Reading a binding site on a nucleotidyl transferase domain, one variant at a time

One aspartate gives this site its character: an acidic side chain in a loop, beside strands rich in leucine and tyrosine. A binder here has to satisfy a negative charge and cover greasy, aromatic surface at once. The target is the polymerase nucleotidyl transferase domain-containing protein from Eubacterium sp. 14-2, and the binder is a 93-residue minibinder. Nothing here has been tested at the bench: structures and effects on binding alike are computed by a model.

Target sequence: MWEQKETGSERCQRQKAINKMTHEIHSILSDCEPSVYLYGSLVLDDFRPGWSDIDILVLTDRQISEEQAQKLVNLRQTMSEKEPGNSYYRLFEGGMLTLDAGYCPMPVHPAHFVLL
Starting binder sequence: SEEERLRRQLERGIRGARRVIRFILSKAEQKGVPRSEYEPVVREARRVIAEVESNPGMSLRAKIAALEGIMVKLLSTLMRVAGIPGFSAEANQ

In silico complex, binder last:
Amino acid sequence: MWEQKETGSERCQRQKAINKMTHEIHSILSDCEPSVYLYGSLVLDDFRPGWSDIDILVLTDRQISEEQAQKLVNLRQTMSEKEPGNSYYRLFEGGMLTLDAGYCPMPVHPAHFVLL
Amino acid sequence: SEEERLRRQLERGIRGARRVIRFILSKAEQKGVPRSEYEPVVREARRVIAEVESNPGMSLRAKIAALEGIMVKLLSTLMRVAGIPGFSAEANQ
Repeated sequence: MWEQKETGSERCQRQKAINKMTHEIHSILSDCEPSVYLYGSLVLDDFRPGWSDIDILVLTDRQISEEQAQKLVNLRQTMSEKEPGNSYYRLFEGGMLTLDAGYCPMPVHPAHFVLL
Repeated sequence: SEEERLRRQLERGIRGARRVIRFILSKAEQKGVPRSEYEPVVREARRVIAEVESNPGMSLRAKIAALEGIMVKLLSTLMRVAGIPGFSAEANQ
């Protein structure tokens, strides 16, 4: 039995934001073999008011450059400015892990790696 | 076609699961995490991958669902092994 909890327009905007953010992350990190995973909100059977974040984990094989890190930190704001009618861009939060088993010479911002 | 799209999704799911296994093993070694903390999930994931690759009796949708289920466990394990607080994971790409 199907129940619609969001409007079709709201679901479309949410999915558009997910698709665009994923695309941009892959673009920024194209030489690092990125993978992007969503967690949290997508476990719910129904869409409930009160879910406030779209949680992302990004995996790369290699350490990203300072330029790439800066683009990721700004991405949420950049996309919100490009598409101001879509409030979902502001809900993205996340972290990043690198596979590099050696040294990590360029730490991303410490307390909280906010993608975007 | 829908079938071709599902086959590509399946291939991405297999590669993704294998990739997360690599991250788990690498981070567990780096942090000295006891094998008991991750080995059961990695073993289960490898079994699921082998089954979806070799079982012609499973539909593409059933294979994808099995990978999504194990990916949730893999990502939860990775975040715990890596020390990422407040984890709750679901397999998506």

The aspartate is the target's Asp61. Around it lie the target's Leu59, Leu97 and Leu99, with Tyr37 and Tyr39 further along. The starting binder meets this surface with helix 1, helix 3 and its C-terminal loop. It is the first parent, meaning the best design so far, and each variant is compared with the parent of the moment.

With respect to the target, is the V20Y+R22Y+N92W variant predicted to bind more tightly than the parent?

Result: No; predicted binding is far weaker, and the parent stays. In helix 1 of the parent, Val20 packs against the target's Tyr37 and Arg22 forms a salt bridge with Asp61. Asn92, in the C-terminal loop, only grazes Tyr37 and Leu38. The model finds no placement it trusts for the variant, so its new contacts cannot be read. One likely factor is that Tyr22 has no positive charge to offer Asp61.

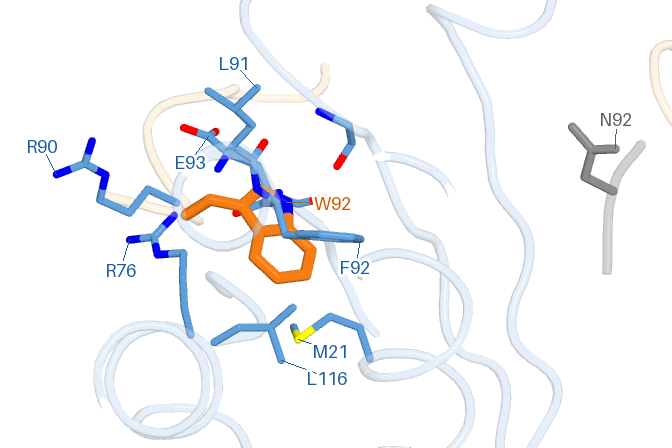
Close-up of N92W, with the old side chain gray, the new one orange and target residues including Arg76, Arg90 and Phe92 blue; the variant is laid onto the earlier pose. Only one of the repeated predictions is pictured each time, with dashes for its possible hydrogen bonds; the discussion ignores those that don't recur across predictions.

Is the R19E+R22P+Q30R+L78K variant predicted to be worse at binding the target than the parent?

Result: Yes, far worse, so the parent is unchanged. Helix 1's Arg19 is the busiest contact in the parent: it forms a salt bridge with Asp61, packs on Ser35, and its side chain H-bonds to Ser35 and to the backbone of Glu33 and Leu59. Arg22 also pairs with Asp61, Gln30 lightly touches Asp100 and Ala101, and helix 3's Leu78 packs on Leu59 and Leu97. Again no trustworthy pose emerges. Glu19 probably hurts, since it brings a negative charge towards a negative aspartate.

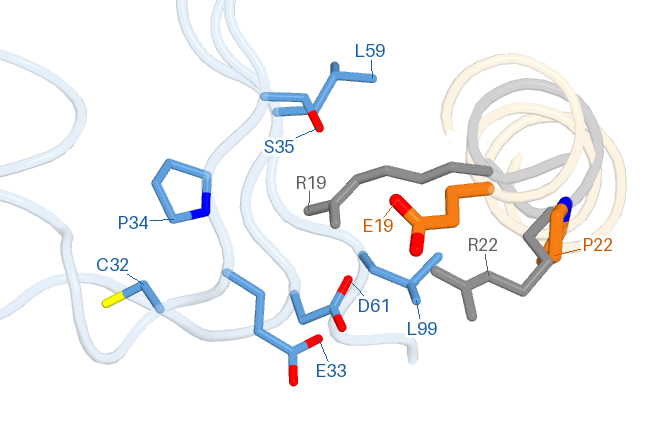
Close-up of R19E and R22P near the target's Glu33, Ser35, Leu59 and Asp61, with the variant laid onto the earlier pose.

What does R19S+K27L+Q30A do to predicted affinity for the target?

Result: Lowers it, by a large margin; the parent is kept. All three positions lie in helix 1. Arg19 holds the contacts just described, Lys27 H-bonds through its side chain to the backbone of Thr98, and Gln30 has only light contact. The variant's pose is too uncertain to show what replaces them. Serine is short and uncharged, so it cannot form Arg19's salt bridge, which may account for part of the drop.

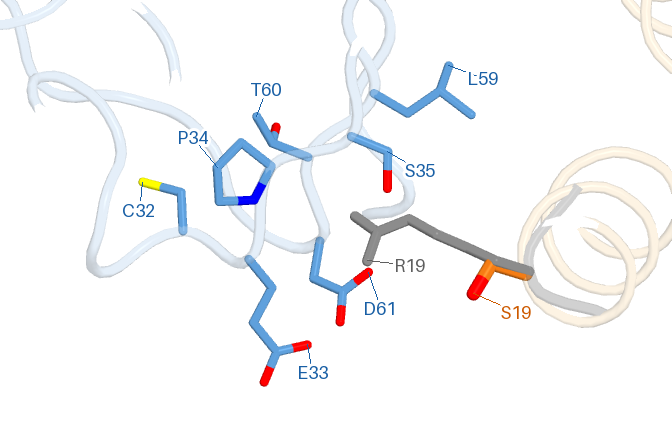
Close-up of R19S near the target's Glu33, Ser35, Leu59 and Asp61, with the variant laid onto the earlier pose.

With respect to the target, is the F23L+M71F+Q93H variant predicted to bind more tightly than the parent?

Result: No; predicted binding is far weaker, and nothing is carried forward. Phe23 in helix 1 of the parent packs on Leu59, Leu97, Thr98 and Leu99. Met71 in helix 3 and Gln93 at the chain's end both pack on Tyr37. The model is not confident where the variant sits. Leu23 is still greasy but smaller than phenylalanine and has no ring, so it may fill the leucine patch less well; the other two changes could matter as much.

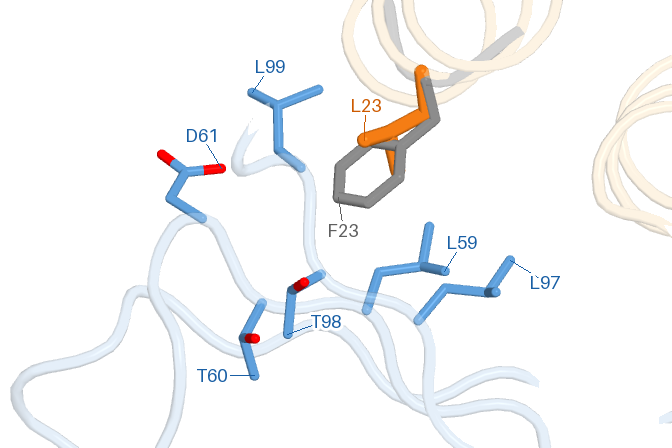
Close-up of F23L near the target's Leu59, Leu97, Thr98 and Leu99, with the variant laid onto the earlier pose.

Is the R19V+F23K+A82V+Q93E variant predicted to be worse at binding the target than the parent?

Result: Yes, far worse; the parent remains the starting binder. Arg19 and Phe23 have the roles already seen, helix 3's Ala82 packs on Leu97, and Gln93 packs on Tyr37. No reliable contacts can be listed for the variant. The first two changes look mismatched: Val19 offers Asp61 no charge, while Lys23 brings a charge to a patch of leucines.

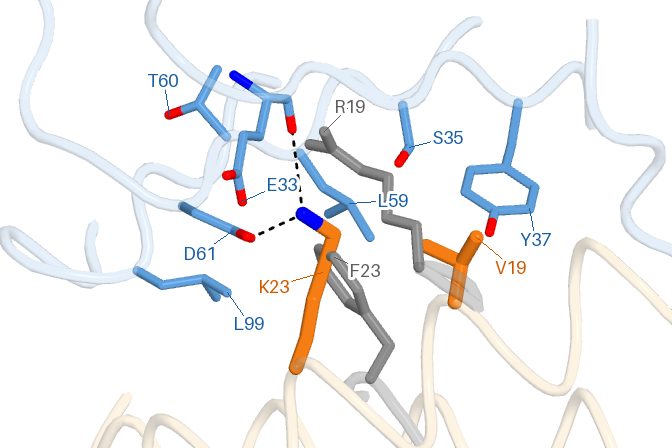
Close-up of F23K and R19V near the target's Ser35, Leu59, Asp61 and Leu99.

What does V20F+R22K+F23L+E90L do to predicted affinity for the target?

Result: Lowers it, again by a lot, and the parent stands. Val20 packs on Tyr37, Arg22 pairs with Asp61, Phe23 covers the leucine patch, and Glu90 in the loop makes light contact with Leu38, Tyr39, Gly40 and Val43. The replacements are fairly mild, since Lys22 keeps the positive charge and Leu23 stays greasy. With no dependable pose to inspect, the contacts do not explain the size of the fall.

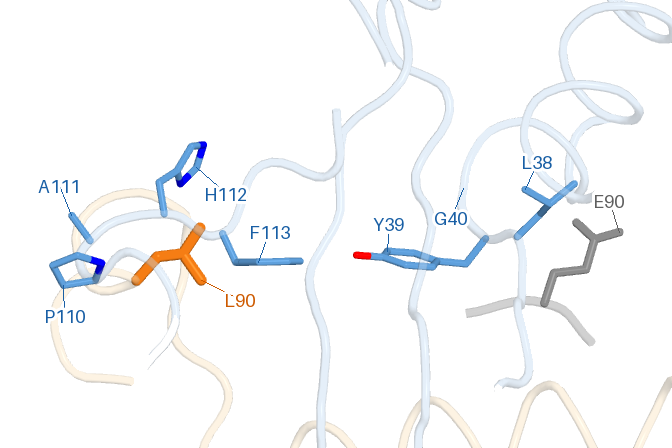
Close-up of E90L near the target's Leu38, Tyr39 and Gly40, with the variant laid onto the earlier pose.

With respect to the target, is the R19S+L78R+A89S+N92S variant predicted to bind more tightly than the parent?

Result: No; predicted binding is far weaker, and the parent is retained. This time there is a pose to read, but a different one. Ser19 only brushes Leu97 and Leu99, with the Asp61 salt bridge gone. Arg78, Ser89 and Ser92 have no steady contact with the target, where Leu78 had packed on Leu59 and Leu97. Both the lost charge at 19 and the new charge at 78 plausibly contribute.

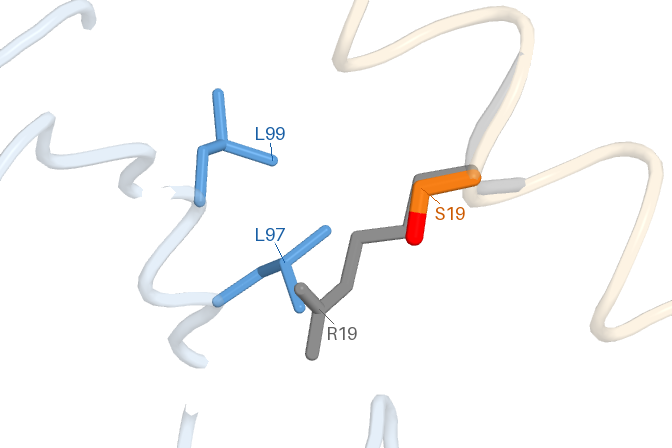
Close-up of R19S near the target's Leu97 and Leu99, with the old binder laid onto the new pose.

Is the S26V+K27Y+I84L variant predicted to be worse at binding the target than the parent?

Result: No, it is predicted to be better, and all three changes are carried forward in a new parent. In helix 1, Ser26 had a side-chain H-bond to the backbone of Leu99; Val26 gives that up and packs on Leu99. Tyr27 keeps the H-bond Lys27 made to the backbone of Thr98 and also packs on Leu97 and Thr98. Leu84, in the loop after helix 3, packs on Leu97, which Ile84 only skimmed. The pose shifts, and Arg19 loses its H-bond to the backbone of Leu59. Greasier side chains probably suit this leucine-rich surface, though the three changes cannot be separated.

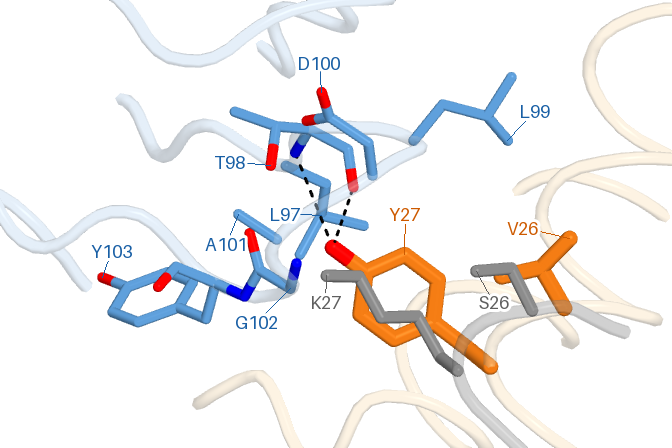
Close-up of K27Y and S26V near the target's Leu97, Thr98, Leu99 and Ala101.

What does G16E+F87A+E90F+N92A do to predicted affinity for the target?

Result: Raises it, and this variant becomes the parent. Gly16 in helix 1 had merely touched Tyr37; Glu16 packs on it and H-bonds to both Tyr37 and Ser35. In the loop, Phe87, Glu90 and Asn92 had no steady contact. Now Ala87 and Phe90 pack on Tyr39, and Ala92 packs on Tyr37. The pose shifts too: Arg19 regains its H-bond to the backbone of Leu59, Met79 packs on Leu57, and Ala89 packs on Val43. Glu16 may help by giving polar partners to Ser35 and Tyr37, but the gain belongs to the set.

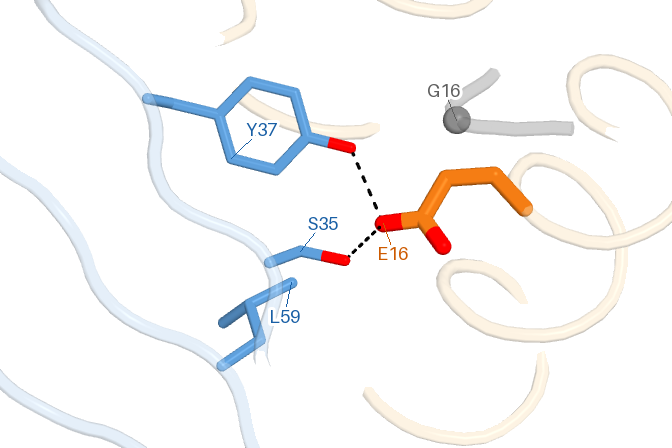
Close-up of G16E near the target's Ser35, Tyr37 and Leu59.

With respect to the target, is the E16D+L75E+A91G variant predicted to bind more tightly than the parent?

Result: No; predicted binding is far weaker, and the parent keeps Glu16, Leu75 and Ala91. Asp16, one carbon shorter, still packs on and H-bonds to Tyr37 but loses Ser35. In helix 3, Glu75 still packs on Tyr37, as Leu75 did. Gly91 loses the backbone-to-backbone H-bond that Ala91 makes with Leu38. Gln93 stops packing on Thr22 and Val36, and Arg19 again loses the backbone of Leu59. The shorter reach of Asp16 may matter, but several losses come together.

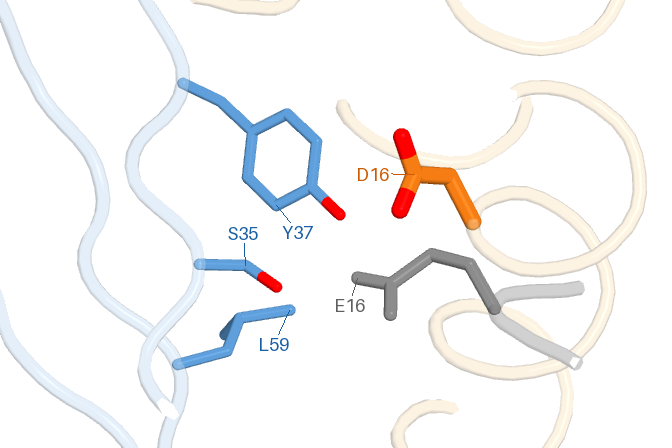
Close-up of E16D near the target's Ser35, Tyr37 and Leu59.

Is the E16R+R19Q+L75D+L84E variant predicted to be worse at binding the target than the parent?

Result: Yes, far worse, and the parent is untouched. Glu16 H-bonds to Ser35 and Tyr37, Arg19 pairs with Asp61, Leu75 packs on Tyr37, and Leu84 packs on Leu97. The model cannot place the variant with confidence. Gln19 can still H-bond but carries no charge for Asp61, a likely weakness alongside the acidic groups that replace two leucines.

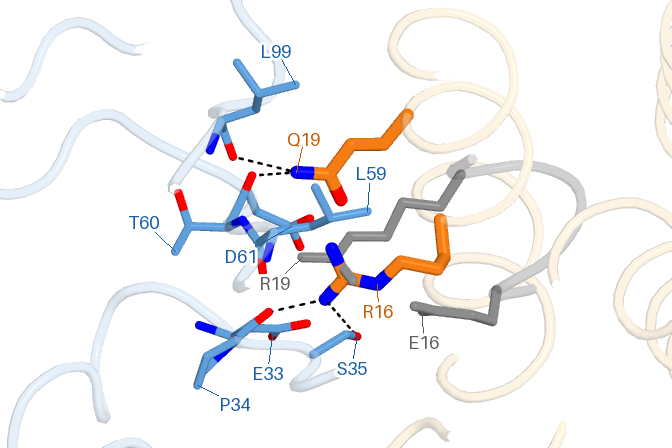
Close-up of R19Q and E16R near the target's Glu33, Ser35, Leu59 and Asp61.

What does E16Y+M79Y+Q93V do to predicted affinity for the target?

Result: Lowers it sharply; none of the three is kept. Tyr16 has no steady contact, so the H-bonds to Ser35 and Tyr37 vanish. Tyr79 in helix 3 still packs on Tyr39 and adds an H-bond to it, but loses Leu57. Val93 keeps its backbone-to-backbone H-bond with Val36 and packs on Val36 and Leu38, though no longer on Thr22. The clearest loss is at 16, where tyrosine lacks glutamate's charge.

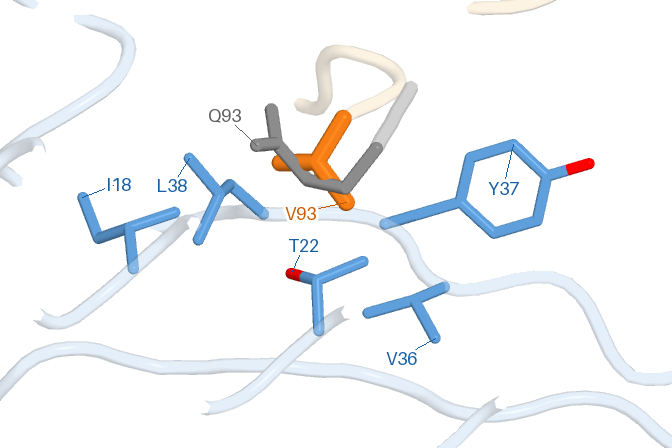
Close-up of Q93V near the target's Ile18, Thr22, Val36 and Leu38.

With respect to the target, is the F23H+Y27K+L84I+F90A variant predicted to bind more tightly than the parent?

Result: No; predicted binding is far weaker, and the parent holds. His23 still packs on Leu59, Thr98 and Leu99 but not Leu97. Lys27 barely reaches Thr98, while Ile84 and Ala90 lose their steady contacts. The pose shifts, and Glu16, Arg19 and Ala89 each lose a contact. Much greasy or aromatic surface is given up, which probably costs binding here.

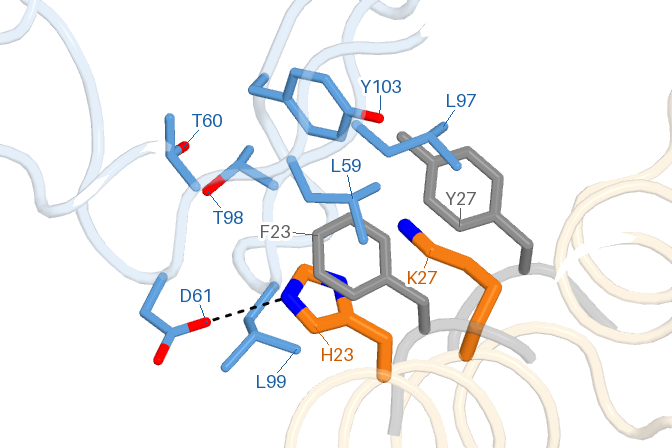
Close-up of F23H and Y27K near the target's Leu59, Leu97, Thr98 and Leu99.

Is the R19M+L78F+M79F variant predicted to be worse at binding the target than the parent?

Result: Yes, far worse, so the parent persists. Met19 packs on Leu99 but has no charge, and the salt bridge to Asp61 and the H-bonds go. In helix 3, Phe78 keeps Leu97 and loses Leu59, while Phe79 keeps both Tyr39 and Leu57. Tyr27 loses its packing on Leu97 and its H-bond to the backbone of Thr98. Greasy contact at 19 seems a poor substitute for charge.

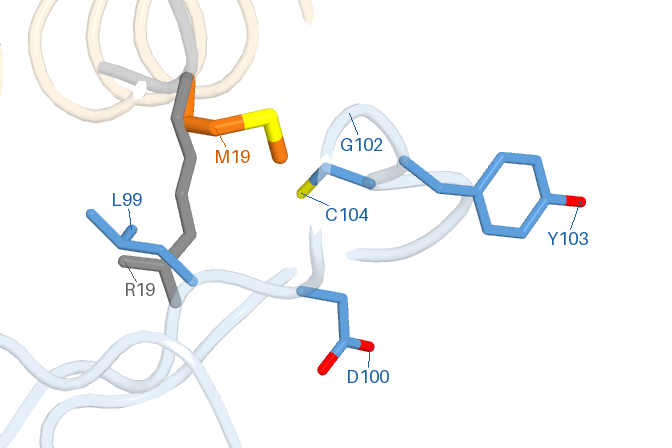
Close-up of R19M near the target's Leu99, Gly102 and Tyr103, with the old binder laid onto the new pose.

What does F23V+L78I+A87L+A89Y do to predicted affinity for the target?

Result: Lowers it by a large margin, and the parent is kept. Val23 just touches Leu99, a fraction of what Phe23 covers. Ile78 keeps Leu97 but not Leu59, and Leu87 and Tyr89 have no steady contact, where the two alanines had packed on Tyr39 and on Val43 and Leu44. Arg19 gains packing on Leu59, yet Glu16, Val26 and Ala82 lose theirs. Valine's smaller size is a plausible part of the problem.

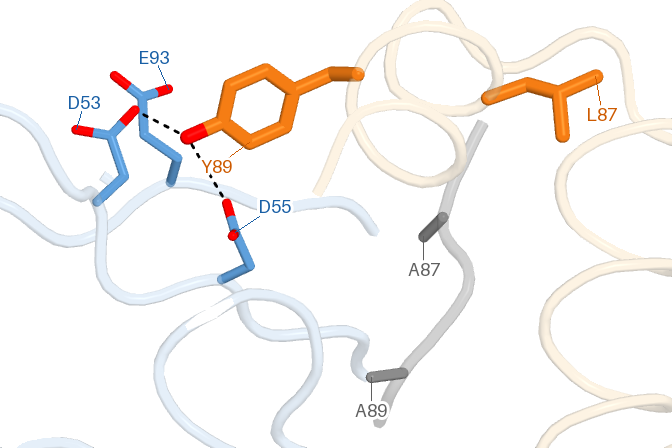
Close-up of A89Y and A87L near the target's Asp53, Asp55 and Glu93, with the old binder laid onto the new pose.

With respect to the target, is the E16G+R19L+F23Y+F90A variant predicted to bind more tightly than the parent?

Result: No; predicted binding is far weaker. Tyr23 keeps all of Phe23's packing and adds a side-chain H-bond to the backbone of Thr60, so position 23 offers no obvious explanation. Elsewhere, Gly16 only grazes Tyr37, Leu19 packs on Leu59 without any salt bridge, and Ala90 loses Tyr39. Losing the charged side chains at 16 and 19 is the likelier trouble.

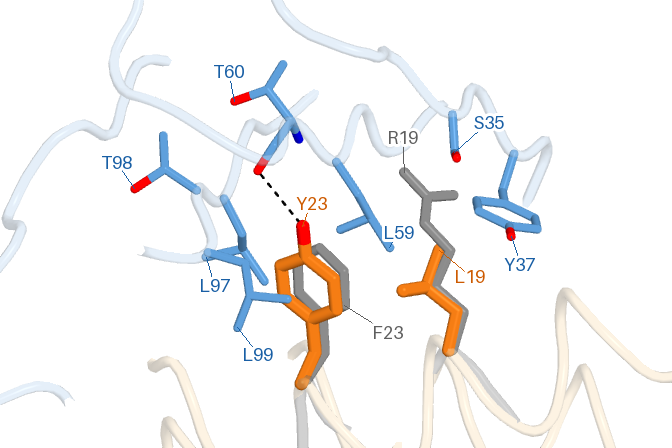
Close-up of F23Y and R19L near the target's Ser35, Leu59, Thr60 and Leu97, with the old binder laid onto the new pose.

The overall best is therefore the parent that carries G16E, S26V, K27Y, I84L, F87A, E90F and N92A. It is predicted to bind far better than the starting design, with a confident modelled interface.

Final binder sequence: SEEERLRRQLERGIREARRVIRFILVYAEQKGVPRSEYEPVVREARRVIAEVESNPGMSLRAKIAALEGIMVKLLSTLMRVAGLPGASAFAAQ

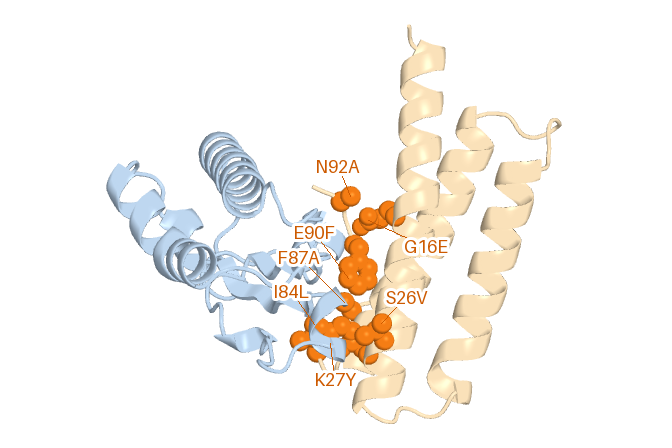
The whole final complex, with the target pale blue, the binder pale orange and the side chains that differ from the start as orange spheres.

What does this target want from a binder? The predictions favor a positive charge facing Asp61, and arginine at 19 also H-bonds to Ser35 and to the backbone of Glu33 and Leu59. Every replacement tried there, whether acidic, polar or greasy, falls in a far weaker variant, though never alone. Glutamate at 16 suits Ser35 and Tyr37; aspartate, arginine, tyrosine and glycine all appear in far weaker sets.

For Leu59, Leu97 and Leu99, the predictions favor large greasy side chains: phenylalanine at 23 and leucine at 78, supported by valine at 26, tyrosine at 27 and leucine at 84. Charge at 23 or 78 is best avoided. Tyrosine at 23 remains an open question, because it kept the contacts but came with other losses.

Along Tyr37 and Tyr39, leucine at 75, methionine at 79, phenylalanine at 90 and small alanines at 87 and 92 are favored. Alanine at 89 reaches Val43 and Leu44, while the backbone at 91 and 93 pairs with Leu38 and Val36. Bulk at 87 and 89 coincided with lost contact. Since changes always came in groups, these are preferences to test one at a time, not settled rules.